The target is serine/threonine-protein kinase B from Cyanobacteriota, possibly a single domain of it: MDAKELIRLYNSGQRYFPAANLVRVKLIAAYLPGINLWGADLRRANLAKAKLWGADLSHANLANANLTRANLSGVKLNQANLRGAKLNLAKFYGADFTGAYYDDSTRFSRGFDPESRNMQKF

The starting binder is an antibody Fv, numbered sequentially along each chain: VH: QVQLQQSGPEVVKPGASVKMSCKASGYEDDDDVTHWVRQKPGQGLDWIGYIQPENGGTDYDEKFKGKATLTSDTSTSTAYMELSSLRSEDTAVYYCARFDLGSDYGPGFGYWGQGTLVTVSS VL: DIVMTQSPDSLAVSLGERVTMNCKSSQSLLLGTGKISALAWYQQKPGQSPKLLIYWGSIRDSGVPDRFSGSGSGTDFTLTISSVQAEDVAVYYCQQFKRGFTFGGGTKLEIK

In silico complex, binder last:
């Protein structure tokens, strides 16, 4: 599924896209609040500045994805793979990172503590 | 400090079109979404739609489809709204607004223009 | 298509009184985690643009006095002013942003 198809379906009212293949998709500044991407493959996706508040990204593979300046407020990231992901300047008020994975190449905003968020380092 | 400066008031006859502007200054990121809101005299607030300058993507409330057209010019940080086929019931103040409050806080219409009064008189 | 209903339409109170006003949505405003509601409150003083007061149902925007508080979750929300001041004369709007952007009809606050 490419970015144009995803956006078209979302704008038509579809919110449920479990396990969608979105590898390397370009969704810069995309307006997708409340989208359900449970278990989606978002490896190397560009989600910079994306508006994702209230989305469900539980079990999603976000390895090496760009989430710089994304709005992740209220987002479910339970058990998501965030290894190598860029979360610089992202908003995450009320977001749930429980069980999400990260590594030394994952970039967070200053003052973000992944252990206090119940994240797992691998 | 972020400011939204709107174009001046318009007085027009029924059937005319108007195009108003909303210029942003002091923003850290000029690709933020611009929203438009109508307020008829003595009445409440009606959301019209938004435009994403990054990709030109728009969404409109159903009652403004075919009435309002949103465009933007990122080189001047200016959003535009054109209202077509104006009628007396379109007399209102039209606001532009930005929905994000920056990197640390969640969404909300935190920045508003001063409003553009459009008067449609016979 | 989420309908926002505010009550009362207007009220008049004495300075220093505690005021509550209500906002009800036709659908739950809870977002994916179930921890936050997509609801904001605005103040509009006569002749001015609206001003954001509260977002996420209960978080005060920067510079908003402590006497303003938001509460509620899901479908039923309340804005409270703990001790009304003269400058609080305004119309107050709630607004949902879960699906589209819909304002309530407003509650007008006056001082008797």
């Amino acid at each position: 599924m490419d970015a144009k198809e995803l956006i078209r379906l979302y704008n038509s009212g579809q919110r449920y896209f479990p396990a969608a293949n979105l590898v390397r998709v370009k969704l810069i500044a995309a307006y997708l609040p409340g989208i359900n991407l449970w278990g989606a493959d978002l490896r190397r996706a560009n989600l910079a500045k994306a508006k994702l508040w209230g989305a469900d990204l539980s079990h999603a593979n976000l390895a090496n994805a760009n989430l710089t300046r994304a709005n992740l407020s209220g987002v479910k990231l339970n058990q998501a793979n965030l290894r190598g992901a860029k979360l610089n300047l992202a908003k995450f008020y009320g977001a749930d990172f429980t069980g999400a994975y990260y590594d030394d190449s994952t970039r967070f905003s200053r003052g973000f503590d992944p252990e206090s968020r119940n994240m797992q380092k691998f | 400090q972020v400011q939204l400066q709107q174009s001046g008031p318009e007085v027009v006859k029924p059937g005319a079109s108007v195009k108003m502007s909303c210029k942003a200054s002091g923003y850290e990121d000029d690709d933020d979404v611009t929203h438009w809101v109508r307020q008829k005299p003595g009445q409440g607030l009606d959301w019209i739609g938004y435009i994403q300058p990054e990709n030109g993507g728009t969404d409109y409330d159903e009652k403004f489809k075919g009435k309002a057209t949103l465009t933007s010019d990122t080189s001047t940080s200016t959003a535009y709204m054109e209202l077509s086929s104006l009628r007396s019931e379109d007399t209102a103040v039209y606001y532009c607004a930005r929905f994000d409050l920056g990197s640390d806080y969640g969404p909300g219409f935190g920045y508003w223009g001063q409003g553009t009064l459009v008067t449609v008189s016979s | 298509d989420i309908v926002m209903t505010q009550s009362p339409d207007s009220l008049a109170v004495s300075l220093g009184e505690r005021v509550t006003m209500n906002c009800k949505s036709s659908q739950s405003l809870l977002l994916g985690t179930g921890k936050i509601s997509a609801l904001a409150w605005y103040q509009q003083k006569p002749g001015q643009s609206p001003k954001l007061l509260i977002y996420w149902g209960s978080i005060r925007d920067s510079g908003v006095p402590d006497r303003f508080s938001g509460s509620g979750s899901g479908t039923d929300f309340t804005l409270t002013i703990s001790s009304v001041q003269a400058e609080d004369v305004a119309v107050y709007y709630c607004q949902q942003f879960k699906r589209g952007f819909t304002f309530g009809g407003g509650t007008k606050l006056e001082i008797k």

The site is made mostly of loops. Three target aromatics, Tyr31, Trp53 and Tyr93, offer packing surfaces, while Gly54 and Gly74 leave the target's backbone accessible. The heavy chain covers Tyr31 and sets aspartates against the target's Lys49, Lys51, Arg69 and Lys91. The light chain covers Tyr93 and the glycines, and both chains meet Trp53.

Each variant is built on the best design so far, called the template, and compared with it. All structures and outcomes here are computed, not measured.

When light-chain I36L is introduced, the complex is predicted to be weaker. In the template, this CDR-L1 isoleucine rests against the target's Gly74 and Tyr93. With leucine, the antibody cannot be placed reliably, so there are no new contacts to inspect. The two residues match in size and are both hydrophobic, which suggests that the position of the branch matters. Ile36 stays.

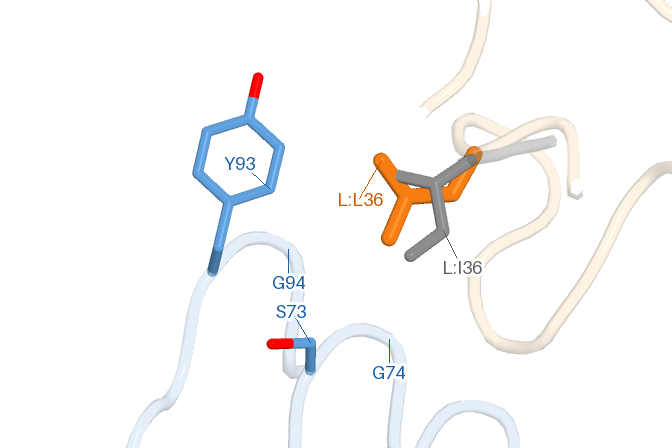
Light-chain I36L beside target Gly74 and Tyr93, with the old side chain in gray, the new one in orange and target residues in blue. In every panel, a dashed line is a polar contact in that particular model; some don't hold up in repeat predictions, and the text doesn't count them.

Variant light-chain G32K, modelled against the target, shows no real change in affinity. The CDR-L1 glycine only grazes target Gly54, Gly74 and Lys76. Lysine lies against Lys76, and elsewhere light-chain Arg99 moves away from the similarly charged target Arg15. Any benefit may be offset by bringing two lysines together. The swap is not kept.

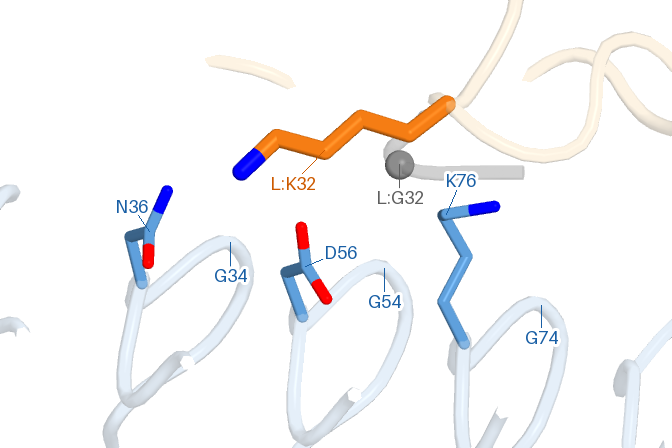
Light-chain G32K with target Gly54, Asp56, Gly74 and Lys76.

Variant heavy-chain Q52W/light-chain I36S is predicted to be strongly affinity-lowering. Heavy-chain Gln52, in CDR-H2, originally lies against target Tyr31, and light-chain Ile36 against Gly74 and Tyr93. The variant has no dependable binding geometry. Tryptophan may crowd its surroundings, and serine gives up hydrophobic surface, but their effects cannot be separated. Both are dropped.

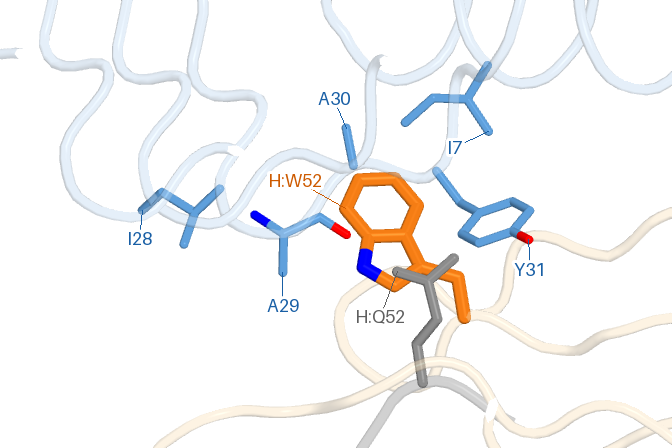
Heavy-chain Q52W with target Ile28, Ala29 and Tyr31.

Consider light-chain I36E/W56Q, which is expected to worsen binding greatly. In the template, Trp56 of CDR-L2 spans target Trp53, Ser73 and Tyr93, sharing the last with light-chain Ile36. The variant's placement is uncertain. Two polar replacements plausibly dismantle a hydrophobic patch, although neither can be blamed alone. The template stands.

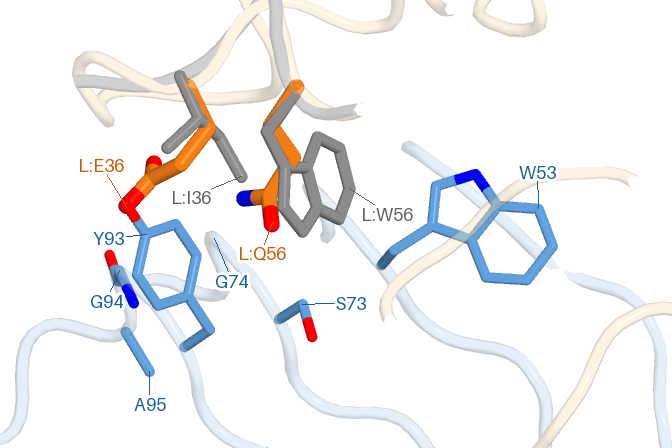
Light-chain I36E/W56Q laid onto the template's pose, with target Trp53, Ser73, Gly74 and Tyr93.

Light-chain T33S likely favors complex formation, according to the prediction. Serine keeps threonine's contact with target Gly74 and adds a hydrogen bond to the backbone of Gly94. Nearby, light-chain Lys35 now reaches target Gly94 and light-chain Ile36 reaches Ser73, while heavy-chain Ser103 gains a backbone hydrogen bond to target Lys91. Removing a methyl group while keeping the hydroxyl may let CDR-L1 settle closer. This variant becomes the template.

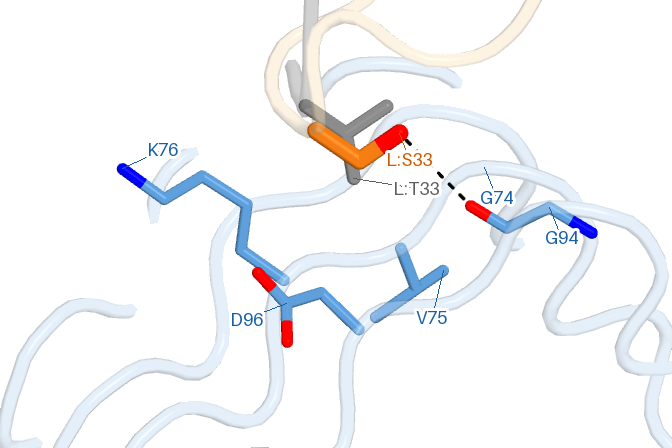
Light-chain T33S with target Gly74, Gly94 and Asp96.

For light-chain G32A, the computed call is much better. Where glycine made only glancing contacts, alanine sets its methyl group against target Asp56. Light-chain Leu31 gains contact with target Gly74, and light-chain Ser33 hydrogen-bonds to that glycine's backbone and touches Ala95. Some heavy-chain contacts disappear, including a salt bridge from Asp32 to target Lys51. Alanine probably fills a small space and, being less flexible than glycine, may steady the loop. The swap joins T33S in the template.

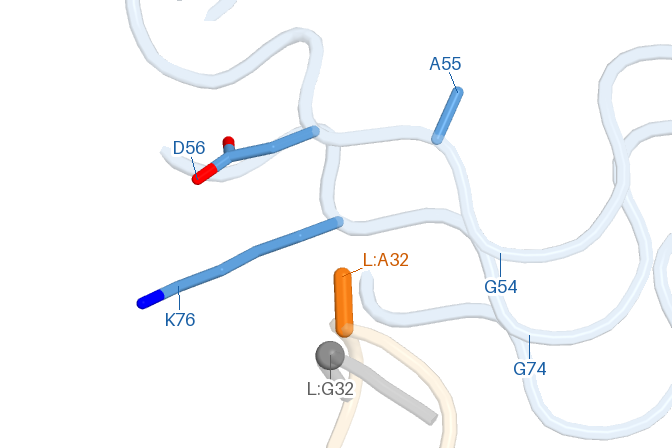
Light-chain G32A with target Gly54, Asp56 and Gly74.

When heavy-chain P107V is introduced, the modelled complex is about as tight as before. This CDR-H3 proline has no consistent contact in the current template, whereas valine leans on target Trp53. Backbone hydrogen bonds also appear from heavy-chain Gly106 to target Asn71 and from light-chain Phe97 to Trp53. The contacts do not explain why these additions bring no benefit. The template is unchanged.

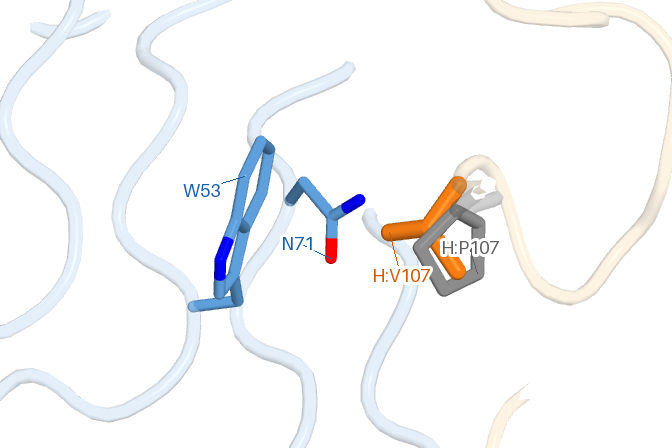
Heavy-chain P107V with target Trp53 and Asn71.

Variant light-chain L31A/I59N, assessed against the target, gives essentially no change in predicted affinity. Shortening Leu31 in CDR-L1 loses target Gly54 but keeps Gly74. In CDR-L2, asparagine preserves isoleucine's packing against target Tyr93 and adds a hydrogen bond to it. Both swaps may be harmless, or a loss may cancel a gain. Neither is carried forward.

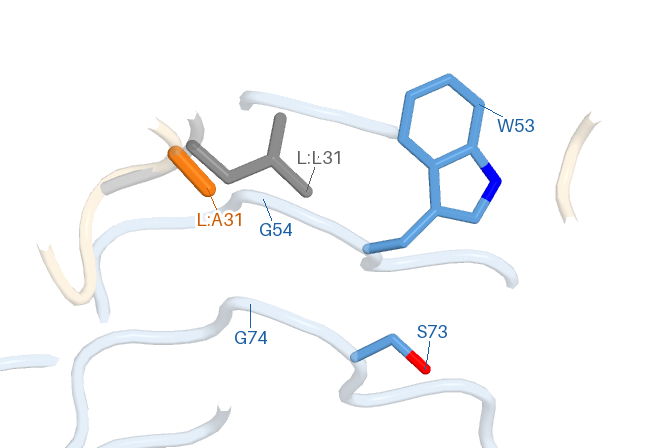
Light-chain L31A with target Trp53, Gly54 and Gly74.

Variant heavy-chain Q52I/P107V is predicted to be affinity-enhancing. Gln52 had pressed against target Tyr31 and hydrogen-bonded to its backbone. Isoleucine merely brushes target Ala29 and Tyr31, and the new valine scarcely reaches Asn71. However, heavy-chain His35 now packs against target Tyr31 and hydrogen-bonds to it, and light-chain Phe97 gains its backbone bond to Trp53. Since P107V alone was neutral on the same template, Q52I appears to make the difference, perhaps by letting His35 engage the tyrosine, though it may need the valine to do so. Both swaps enter the template.

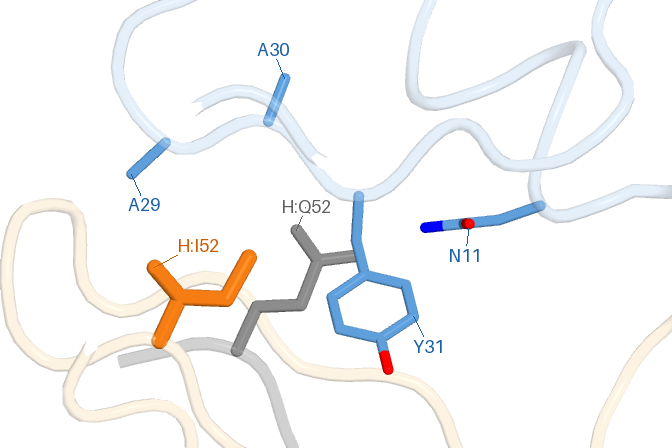
Heavy-chain Q52I with target Asn11, Ala29 and Tyr31.

Consider heavy-chain D104E, which is expected to leave binding alone. Aspartate and glutamate at this CDR-H3 position both make only marginal contact with target Lys91. The charge is conserved, and the extra methylene apparently finds nothing to engage. Asp104 is retained.

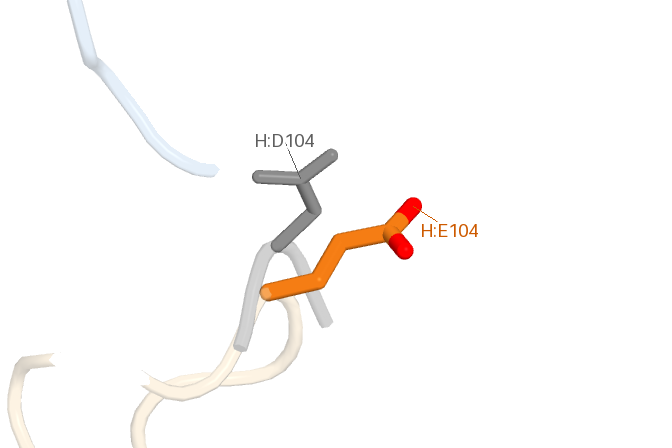
Heavy-chain D104E, with no target residue close enough to be drawn.

Light-chain F97Y likely disfavors complex formation in the model. The CDR-L3 ring still lies against target Trp53, but the backbone hydrogen bond to that residue is lost, as is the contact between light-chain Phe101 and Trp53. Accommodating the added hydroxyl may shift the loop. The template keeps phenylalanine.

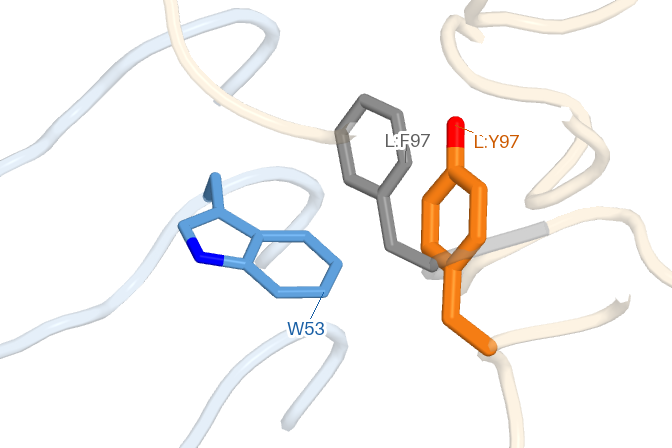
Light-chain F97Y with target Trp53.

For light-chain K98R, the computed call is no appreciable difference. The CDR-L3 lysine hardly reaches target Pro33, and arginine finds no lasting partner, as suits a peripheral position. Light-chain Phe101 again loses target Trp53, which suggests that this loss alone does not account for the F97Y result. Lys98 stays.

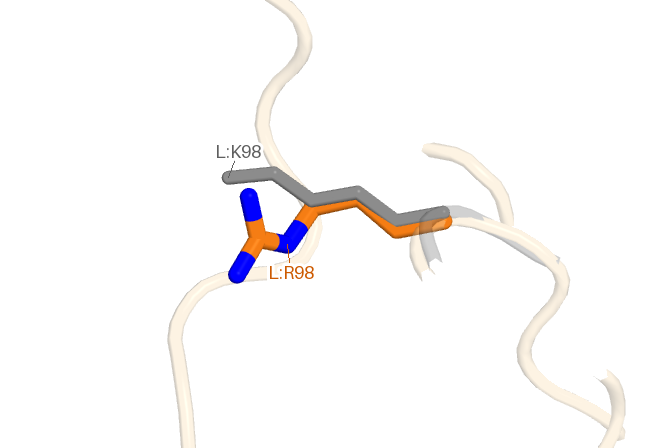
Light-chain K98R, with no target residue near enough to show.

When heavy-chain E54R/D100E is introduced, the complex is predicted to be far weaker. In the template, Glu54 of CDR-H2 forms a salt bridge with target Lys49, while Asp100 of CDR-H3 has no persistent contact. No trustworthy arrangement emerges for the variant. Reversing a charge beside a lysine is the natural suspect, but neither swap is tested alone. Both are discarded.

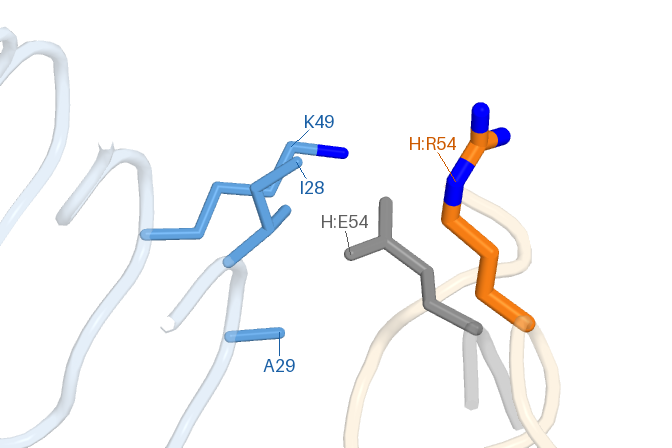
Heavy-chain E54R laid onto the template's pose, with target Ile28, Ala29 and Lys49.

Variant light-chain A32W, set against the target, shows a large loss in predicted affinity. Alanine touches only target Asp56. Tryptophan reaches Gly34, Asn36, Ala55 and Asp56 on the target and hydrogen-bonds to the backbones of Gly34 and Gly54. Meanwhile, light-chain Leu31 loses its packing against target Gly74, and light-chain Ser33 loses its hydrogen bonds there. The bulky ring seems to gain its own contacts by prying its neighbors away. Alanine is retained.

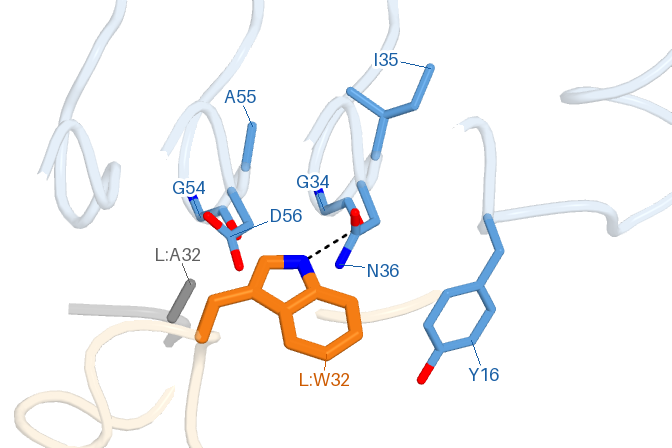
Light-chain A32W with target Gly34, Asn36, Gly54, Ala55 and Asp56.

The best design combines heavy-chain Q52I/P107V with light-chain G32A/T33S. Its interface is confidently modelled, and it is predicted to bind far better than the starting antibody.

Its sequence is: VH: QVQLQQSGPEVVKPGASVKMSCKASGYEDDDDVTHWVRQKPGQGLDWIGYIIPENGGTDYDEKFKGKATLTSDTSTSTAYMELSSLRSEDTAVYYCARFDLGSDYGVGFGYWGQGTLVTVSS VL: DIVMTQSPDSLAVSLGERVTMNCKSSQSLLLASGKISALAWYQQKPGQSPKLLIYWGSIRDSGVPDRFSGSGSGTDFTLTISSVQAEDVAVYYCQQFKRGFTFGGGTKLEIK

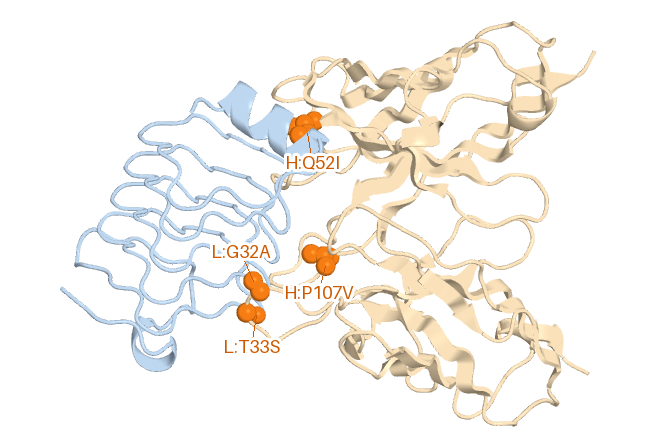
The final complex, with the target in pale blue, the binder in pale orange and the side chains that differ from the start as orange spheres.

Against this target, the predictions favor a CDR-L1 that fits closely to the backbone around target Gly74 and Gly94. That means serine at light-chain position 33 for hydrogen bonding, alanine at 32 beside target Asp56, and isoleucine at 36 against Tyr93. They also favor aromatic cover for the target's rings. Light-chain Trp56 and Phe97 and heavy-chain Phe99 surround target Trp53, while heavy-chain His35 and Tyr50 and light-chain Phe101 meet Tyr31. Isoleucine is preferred at heavy-chain position 52, at least alongside Val107. Acidic heavy-chain Asp31 and Glu54 complement target Lys51 and Lys49.

The predictions disfavor tryptophan at light-chain position 32, and even the modest changes to leucine at 36 or tyrosine at 97. Less certainly, because the evidence comes from paired swaps, they argue against polar residues at light-chain 36 and 56, a bulky ring at heavy-chain 52, and positive charge facing target Lys49. Above all, they warn against adding contacts at the expense of the close fit of CDR-L1.